The target is a bacterial PIN domain nuclease.

Target sequence: MKLLLDTHAFLWFIAGDAQLDSHARQLIEDLGNERYLSVASVWEITVKSSLGRLTVPTPPSVLIRDHVWANAIEVLAIVSEHLDVLHGLPYHHKDPFDRLMIAQAIHEGLVLITKDQAFSTAAPAPKPNRWAARV

Starting nanobody, numbered sequentially along its chain: EVKLVESGGGLVQPGGSLRLSCAASGSTSRIDIMGWYRQTPGKQRDLVADINTDGIINYGDSVKGRFTISRDNTKNTVYLQMNSLKPEDTAVYYCYGEAWYGIKYWGQGTQVTVSS

Predicted structure:
């Protein structure tokens, strides 16, 4: 499978925290799967850290680089085709980072790993709200 | 393991004031952000206010100018002073803590009711 980790899934994975569902962790750890982290998540971590809204133990650039390398995660760039999909998404999601990652998952045929649920086999959900973590 | 314990909710008349407090206990060294969310039945939890250990504050739009958040880092306690209360402020108020890596903790909630 080709997995796209959302920002929280990535952070909780590298933290080793139980808030990441055990099934999602198993999918991410399976060497038969491909793992992607969007540049949108890199941007989100950087912005939130700079605003004091997210704390991590090292500078965000170091944290991301080290864990991306250590876990064989590919960083997924943003291309215009992703933005075309984003333009057509319903506005059920207000978070621009989540909306972009959903669009990337749709276009690239990735399974988005989110707090709400892990999808092991499905194409990206047709409704963006199913991909967003809500507490 | 972190536990958040709220206090100070209750019934108040419109225009009145309440002060909420929330104490964090347990392995609290990694709790950077503390604050409050509120929820009315059938709606999502909305940010009321949060504050980090450096004193950087964020308020929800509907409470700006009426509510004040403060924090005592030595007691791991956050306070919410709610002034000029309106009936629309009626909700369950949840204490919220965020540790490193965005790991989240929630209190059990305290009811605030603004009614004549």
């Amino acid at each position: 499978m080709k997995l796209l980790l959302d920002t929280h899934a990535f952070l909780w994975f590298i933290a080793g925290d139980a808030q990441l569902d055990s099934h999602a962790r198993q999918l991410i750890e399976d060497l038969g799967n491909e793992r992607y982290l969007s540049v949108a998540s890199v941007w989100e971590i950087t912005v939130k850290s700079s605003l004091g809204r997210l704390t991590v133990p090292t500078p965000p650039s170091v944290l991301i680089r080290d864990h991306v390398w250590a876990n064989a995660i590919e960083v997924l760039a943003i291309v215009s085709e992703h933005l075309d999909v984003l333009h057509g998404l319903p506005y059920h999601h207000k978070d621009p980072f989540d909306r972009l990652m959903i669009a990337q998952a749709i276009h690239e045929g990735l399974v988005l790993i989110t707090k709400d649920q892990a999808f092991s086999t499905a194409a990206p959900a047709p409704k963006p709200n199913r991909w967003a973590a809500r507490v | 393991e972190v536990k958040l314990v709220e206090s100070g909710g209750g019934l108040v008349q419109p225009g009145g004031s309440l002060r909420l407090s929330c104490a964090a206990s347990g392995s609290t060294s990694r709790i950077d952000i503390m604050g409050w969310y509120r929820q009315t039945p059938g709606k999502q939890r909305d940010l009321v206010a949060d504050i980090n250990t450096d004193g950087i504050i964020n308020y929800g739009d509907s409470v700006k100018g009426r509510f004040t958040i403060s924090r005592d880092n030595t007691k791991n306690t956050v306070y919410l002073q709610m002034n000029s209360l309106k009936p629309e402020d009626t909700a369950v108020y949840y204490c919220y803590g965020e540790a490193w890596y965005g790991i989240k903790y929630w209190g059990q909630g305290t009811q605030v009711t603004v009614s004549s």

All structures and binding outcomes here are computational predictions, and none has been measured.

## Lys104Glu

What happens when Lys104Glu reverses a charge in the binder's CDR3 loop? The candidate scores above the starting design and becomes the baseline. Both residues make a backbone hydrogen bond to target Gln19, but glutamate adds a salt bridge with target Lys115. Pairing opposite charges probably explains the gain.

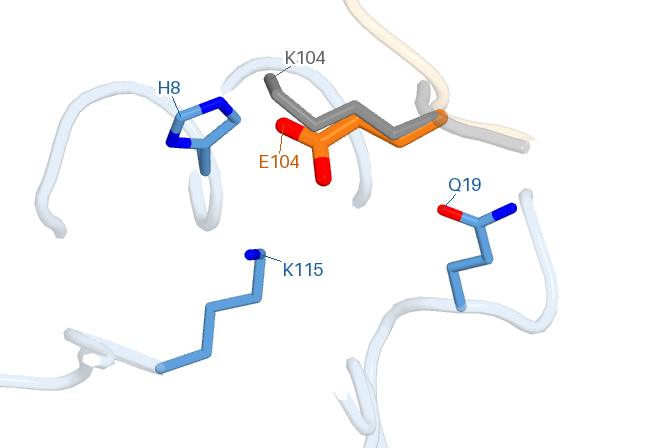
Lys104Glu near target Gln19 and Lys115, with the old side chain gray, the new one orange and target residues blue. In every panel, a dashed line is a polar contact in that particular model; a bond that most other predictions lack is treated as absent in the text.

## Tyr101Leu

How does Tyr101Leu, which removes an aromatic ring from CDR3, fare? It ranks worse than the baseline. Leucine preserves the backbone hydrogen bonds to target Trp12 and Thr55 and still rests against Ile14, Ala15 and Pro57. It loses target Leu11, however, suggesting that tyrosine's longer reach matters.

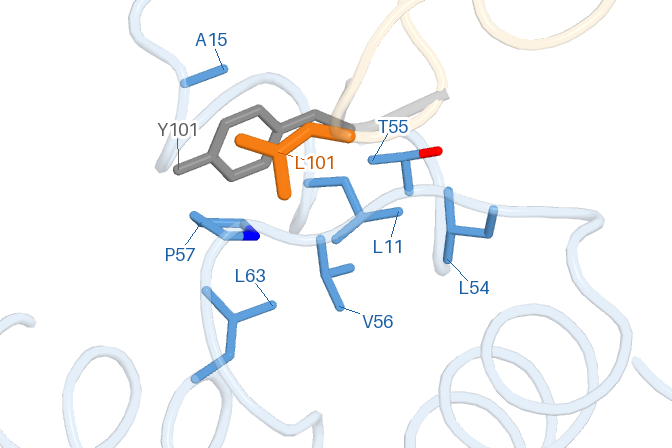
Tyr101Leu beside target Leu11, Ala15, Thr55 and Pro57.

## Ile103Lys

What does a positive charge do in CDR3, through Ile103Lys? It is predicted to weaken binding greatly. Isoleucine lies against target Asp17 and Gln19. Lysine might seem a natural partner for that aspartate, but the candidate cannot be placed reliably, so nothing supports such a salt bridge.

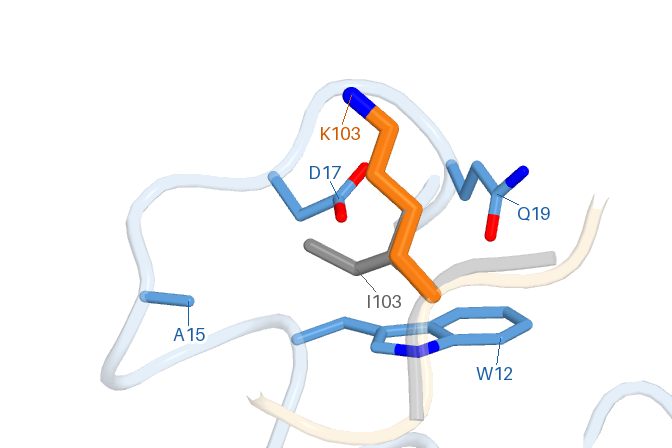
Ile103Lys with target Trp12, Ala15, Asp17 and Gln19.

## Ile103Leu

And Ile103Leu, which only moves a branch in the side chain? This candidate also scores far below the baseline. No dependable model shows whether the contacts with target Asp17 and Gln19 survive. Hydrophobicity alone seems insufficient here, and isoleucine's shape may matter.

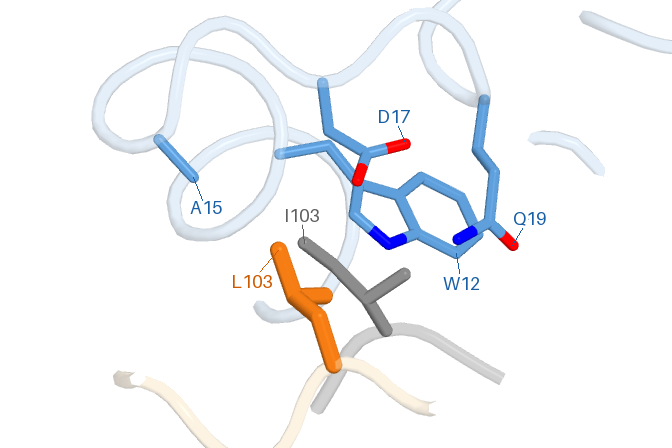
Ile103Leu with target Trp12, Ala15, Asp17 and Gln19.

## Glu104Gln

What if Glu104Gln swaps the binder's new acid for a neutral amide? The result is a poorer predicted binder. Glutamine keeps the backbone hydrogen bond to target Gln19 and leans on Trp12, but the salt bridge to Lys115 disappears. Glutamate now outranks both lysine and glutamine, which points to its negative charge as the useful feature.

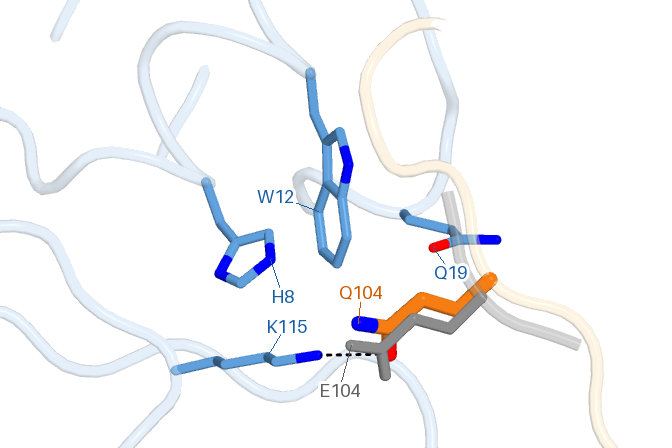
Glu104Gln near target Trp12, Gln19 and Lys115.

## Tyr101Ile

Where does Tyr101Ile, with its branch close to the binder's backbone, rank? It falls far below the baseline, with no trustworthy bound arrangement. Tyrosine spans target Leu11, Ile14, Ala15 and Pro57. Isoleucine may both cover less of this patch and disturb the backbone hydrogen bonds that leucine preserves.

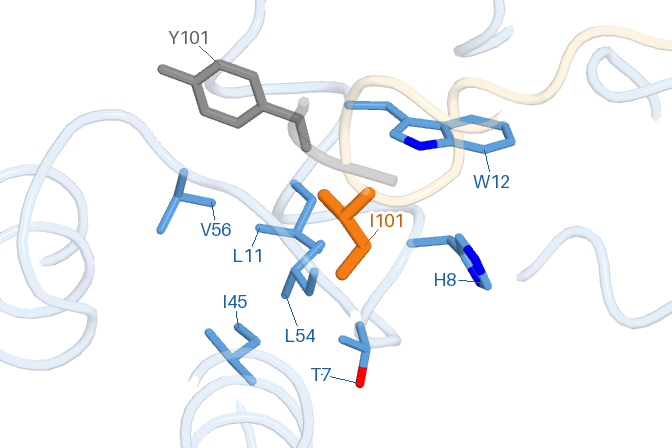
Tyr101Ile overlaid on the baseline pose, near target Leu11, Trp12, Leu54 and Val56.

## Tyr105Glu

What comes of placing another acid in CDR3 with Tyr105Glu? The replacement is predicted to destabilize the complex severely, leaving the binder's placement uncertain. Tyrosine only grazes target Gln19, so its direct contacts do not explain a loss this large.

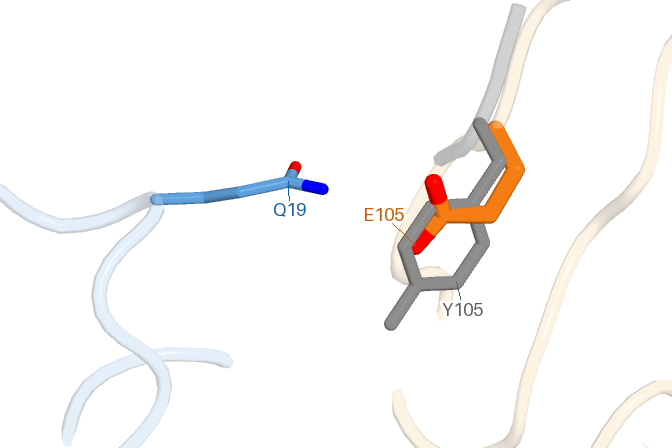
Tyr105Glu beside target Gln19.

## Ile33Asn

Turning to CDR1, how does the polar replacement Ile33Asn do? It ranks far worse than the baseline. Isoleucine nestles against target Arg53, whereas asparagine forms a hydrogen bond to that residue's backbone. Arginine has a nonpolar stem as well as a charged tip, and the new bond apparently cannot repay the lost packing.

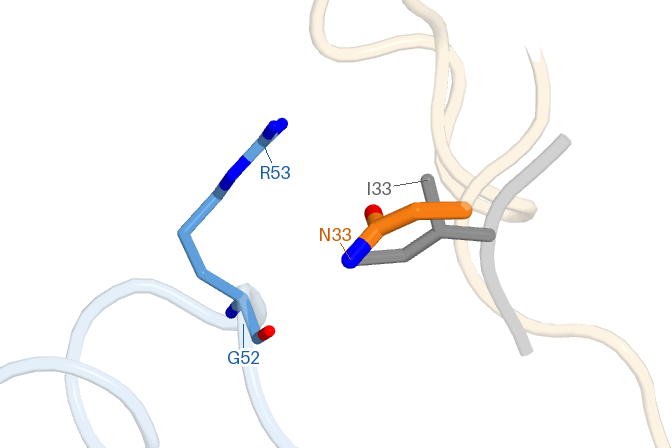
Ile33Asn next to target Gly52 and Arg53.

## Tyr101Val

What should we expect from Tyr101Val in CDR3? It gives a much poorer predicted binder, whose position on the target is unresolved. Valine branches like isoleucine and is smaller still, so it probably cannot reproduce tyrosine's coverage from target Leu11 to Pro57.

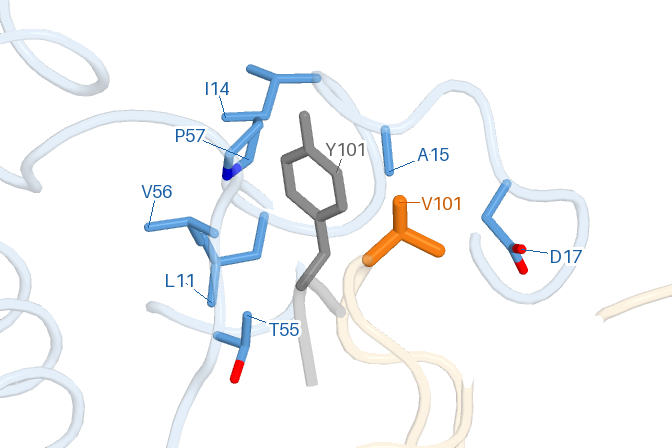
Tyr101Val overlaid on the baseline pose, among target Leu11, Ile14, Ala15 and Pro57.

## Ile33Thr

How about Ile33Thr, which keeps the branching at this CDR1 position but introduces a hydroxyl? The candidate scores far below the baseline and yields no reliable complex. Taken with asparagine, it suggests that the contact with target Arg53 needs a larger, nonpolar side chain.

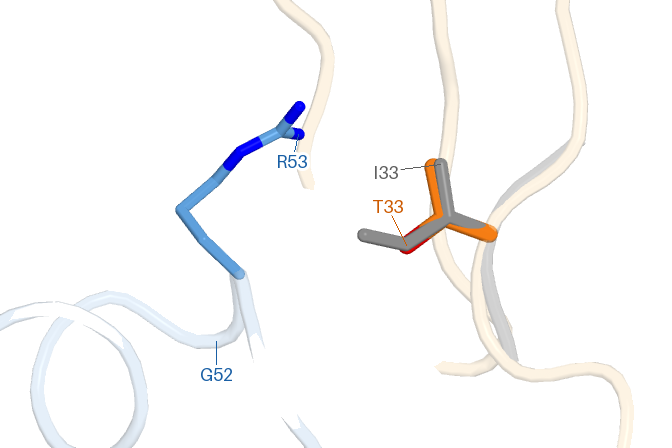
Ile33Thr overlaid on the baseline pose, beside target Gly52 and Arg53.

## Trp100Phe

What follows when Trp100Phe puts a smaller aromatic group in CDR3? Predicted binding weakens. Tryptophan covers target Thr55 and Pro57, while phenylalanine reaches only Thr55. A hydrogen bond from binder Asn52 to the backbone of target Gly52 also goes, so the larger ring system may help seat neighbouring loops.

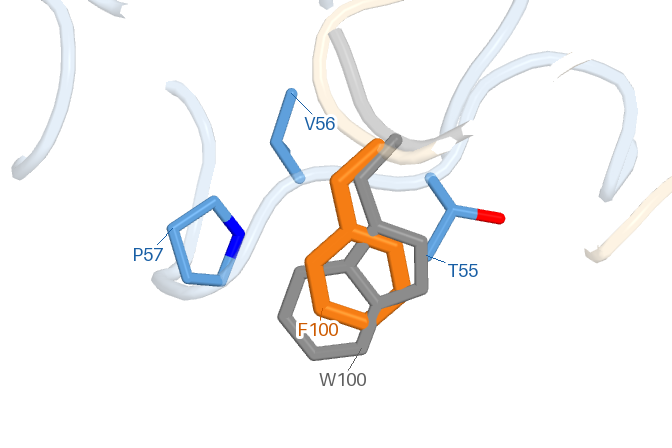
Trp100Phe with target Thr55, Val56 and Pro57.

## Gly102Ala

What does a single methyl group, added to CDR3 by Gly102Ala, do? It is predicted to stabilize the complex, and Ala102 joins Glu104 in the baseline. The backbone hydrogen bond to target Trp12 is present before and after, so this residue's contacts do not explain the gain. Alanine is less flexible than glycine and may steady the loop.

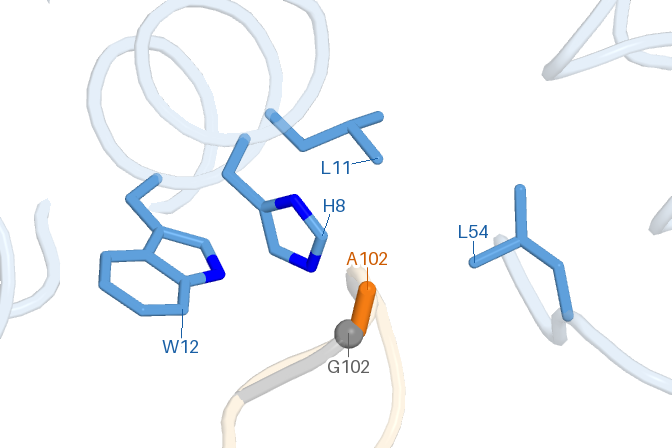
Gly102Ala near target His8, Leu11, Trp12 and Leu54.

## Tyr101Ser

How does the binder respond to Tyr101Ser, which keeps a hydroxyl but drops the ring? It ranks far worse, with no convincing bound model. In the current baseline, tyrosine touches target Leu11, Ile14, Ala15, Val56 and Pro57. A small polar side chain is presumably ill suited to so broad a hydrophobic surface.

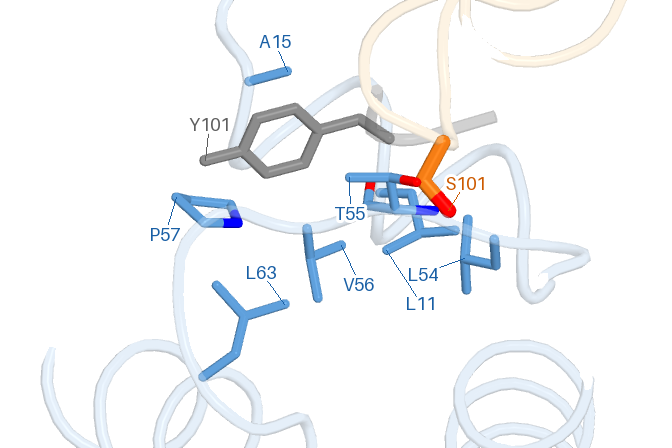
Tyr101Ser overlaid on the baseline pose, near target Leu11, Ala15, Val56 and Pro57.

## Ile103Ser

And serine two places along CDR3, as Ile103Ser? The candidate scores below the baseline. It trades packing against target Asp17 for a hydrogen bond to the same residue, apparently an unequal exchange. Yet the loss is milder than leucine's on the earlier baseline, again suggesting that fit matters beyond hydrophobicity.

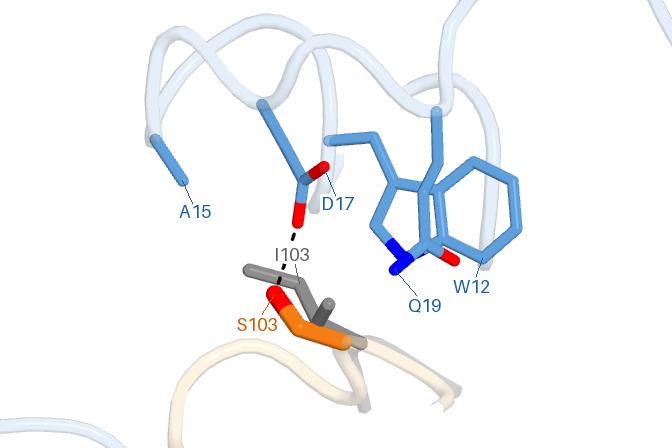
Ile103Ser with target Trp12, Ala15, Asp17 and Gln19.

## Asp50Lys

What is the effect of reversing a CDR2 charge with Asp50Lys? It is predicted to weaken binding. Aspartate forms a salt bridge with target Arg53, while lysine finds no consistent partner. Losing that bridge, and perhaps bringing like charges together, would account for the decline.

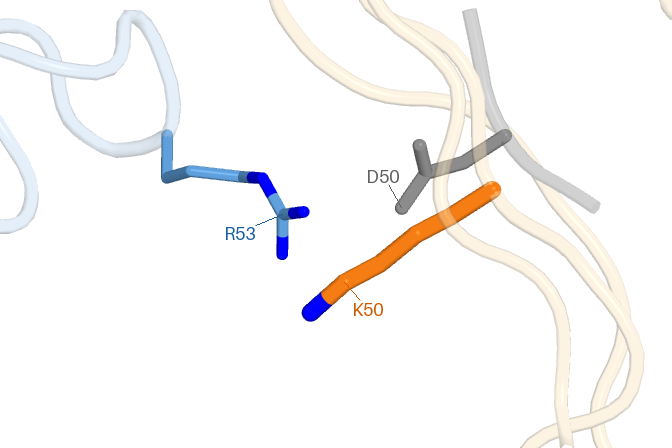
Asp50Lys beside target Arg53.

## Asp32Asn

What if Asp32Asn removes a charge from CDR1? The candidate is a better predicted binder, and Asn32 is carried into the baseline. The hydrogen bond to target Thr55 remains, and another forms to the backbone of target Gly52. An amide can donate hydrogen bonds where a carboxylate only accepts them, which plausibly explains the advantage.

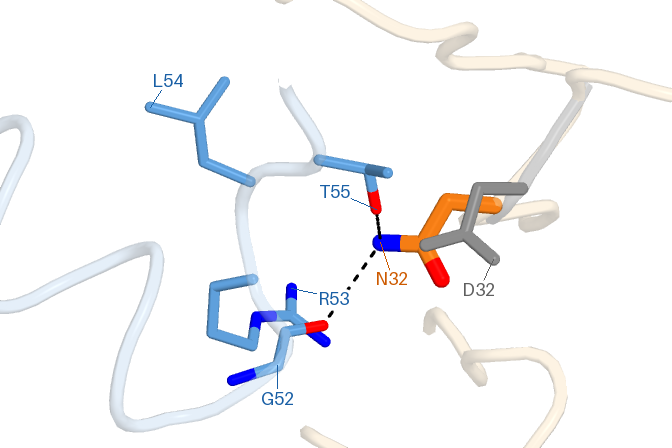
Asp32Asn with target Gly52, Arg53, Leu54 and Thr55.

## Ala102Leu

How does extra bulk in CDR3, from Ala102Leu, affect the ranking? The candidate scores about level with the baseline, so alanine stays. Leucine retains the backbone hydrogen bond to target Trp12 and adds packing against His8, Leu11 and Leu54. These contacts bring no clear benefit, perhaps because accommodating the larger side chain has its own cost.

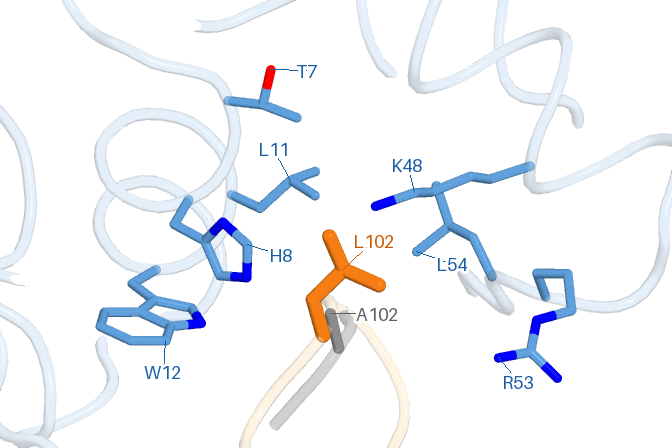
Ala102Leu among target His8, Leu11, Trp12 and Leu54.

## What the predictions favor

The best design combines Asp32Asn, Gly102Ala and Lys104Glu, and it ranks far better than the start.

Final sequence: EVKLVESGGGLVQPGGSLRLSCAASGSTSRINIMGWYRQTPGKQRDLVADINTDGIINYGDSVKGRFTISRDNTKNTVYLQMNSLKPEDTAVYYCYGEAWYAIEYWGQGTQVTVSS

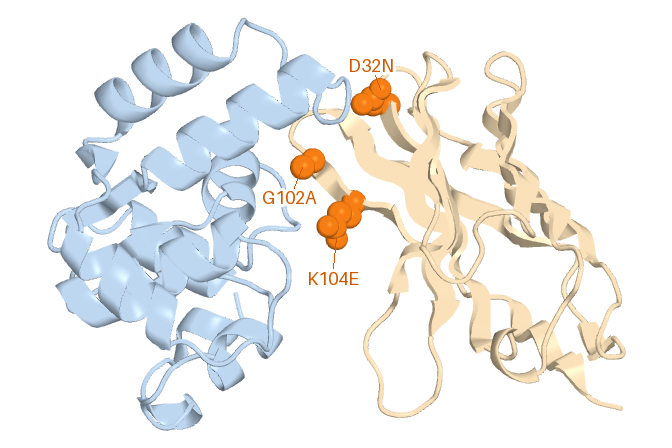
The final complex, with the target pale blue, the binder pale orange and the side chains changed by Asp32Asn, Gly102Ala and Lys104Glu as orange spheres.

So what does this target want from a binder? In CDR3, the predictions favor large aromatics: Tyr101 across the target's hydrophobic patch around Leu11 and Pro57, and Trp100 against target Thr55 and Pro57. They prefer isoleucine at binder positions 33 and 103, against target Arg53 and Asp17 respectively. At binder position 102, alanine is preferred to glycine, and leucine offers no further gain.

Around this packing, the models favor acids facing the target's positive charges, with binder Asp50 at Arg53 and binder Glu104 at Lys115. Binder Asn32 and Asn52 supply amides for the backbone of target Gly52.

The predictions argue against shrinking the binder's aromatics at 100 and 101, trading either isoleucine for a polar residue, putting leucine at 103, giving up either salt bridge, or replacing Tyr105 with glutamate, however little that tyrosine touches the target.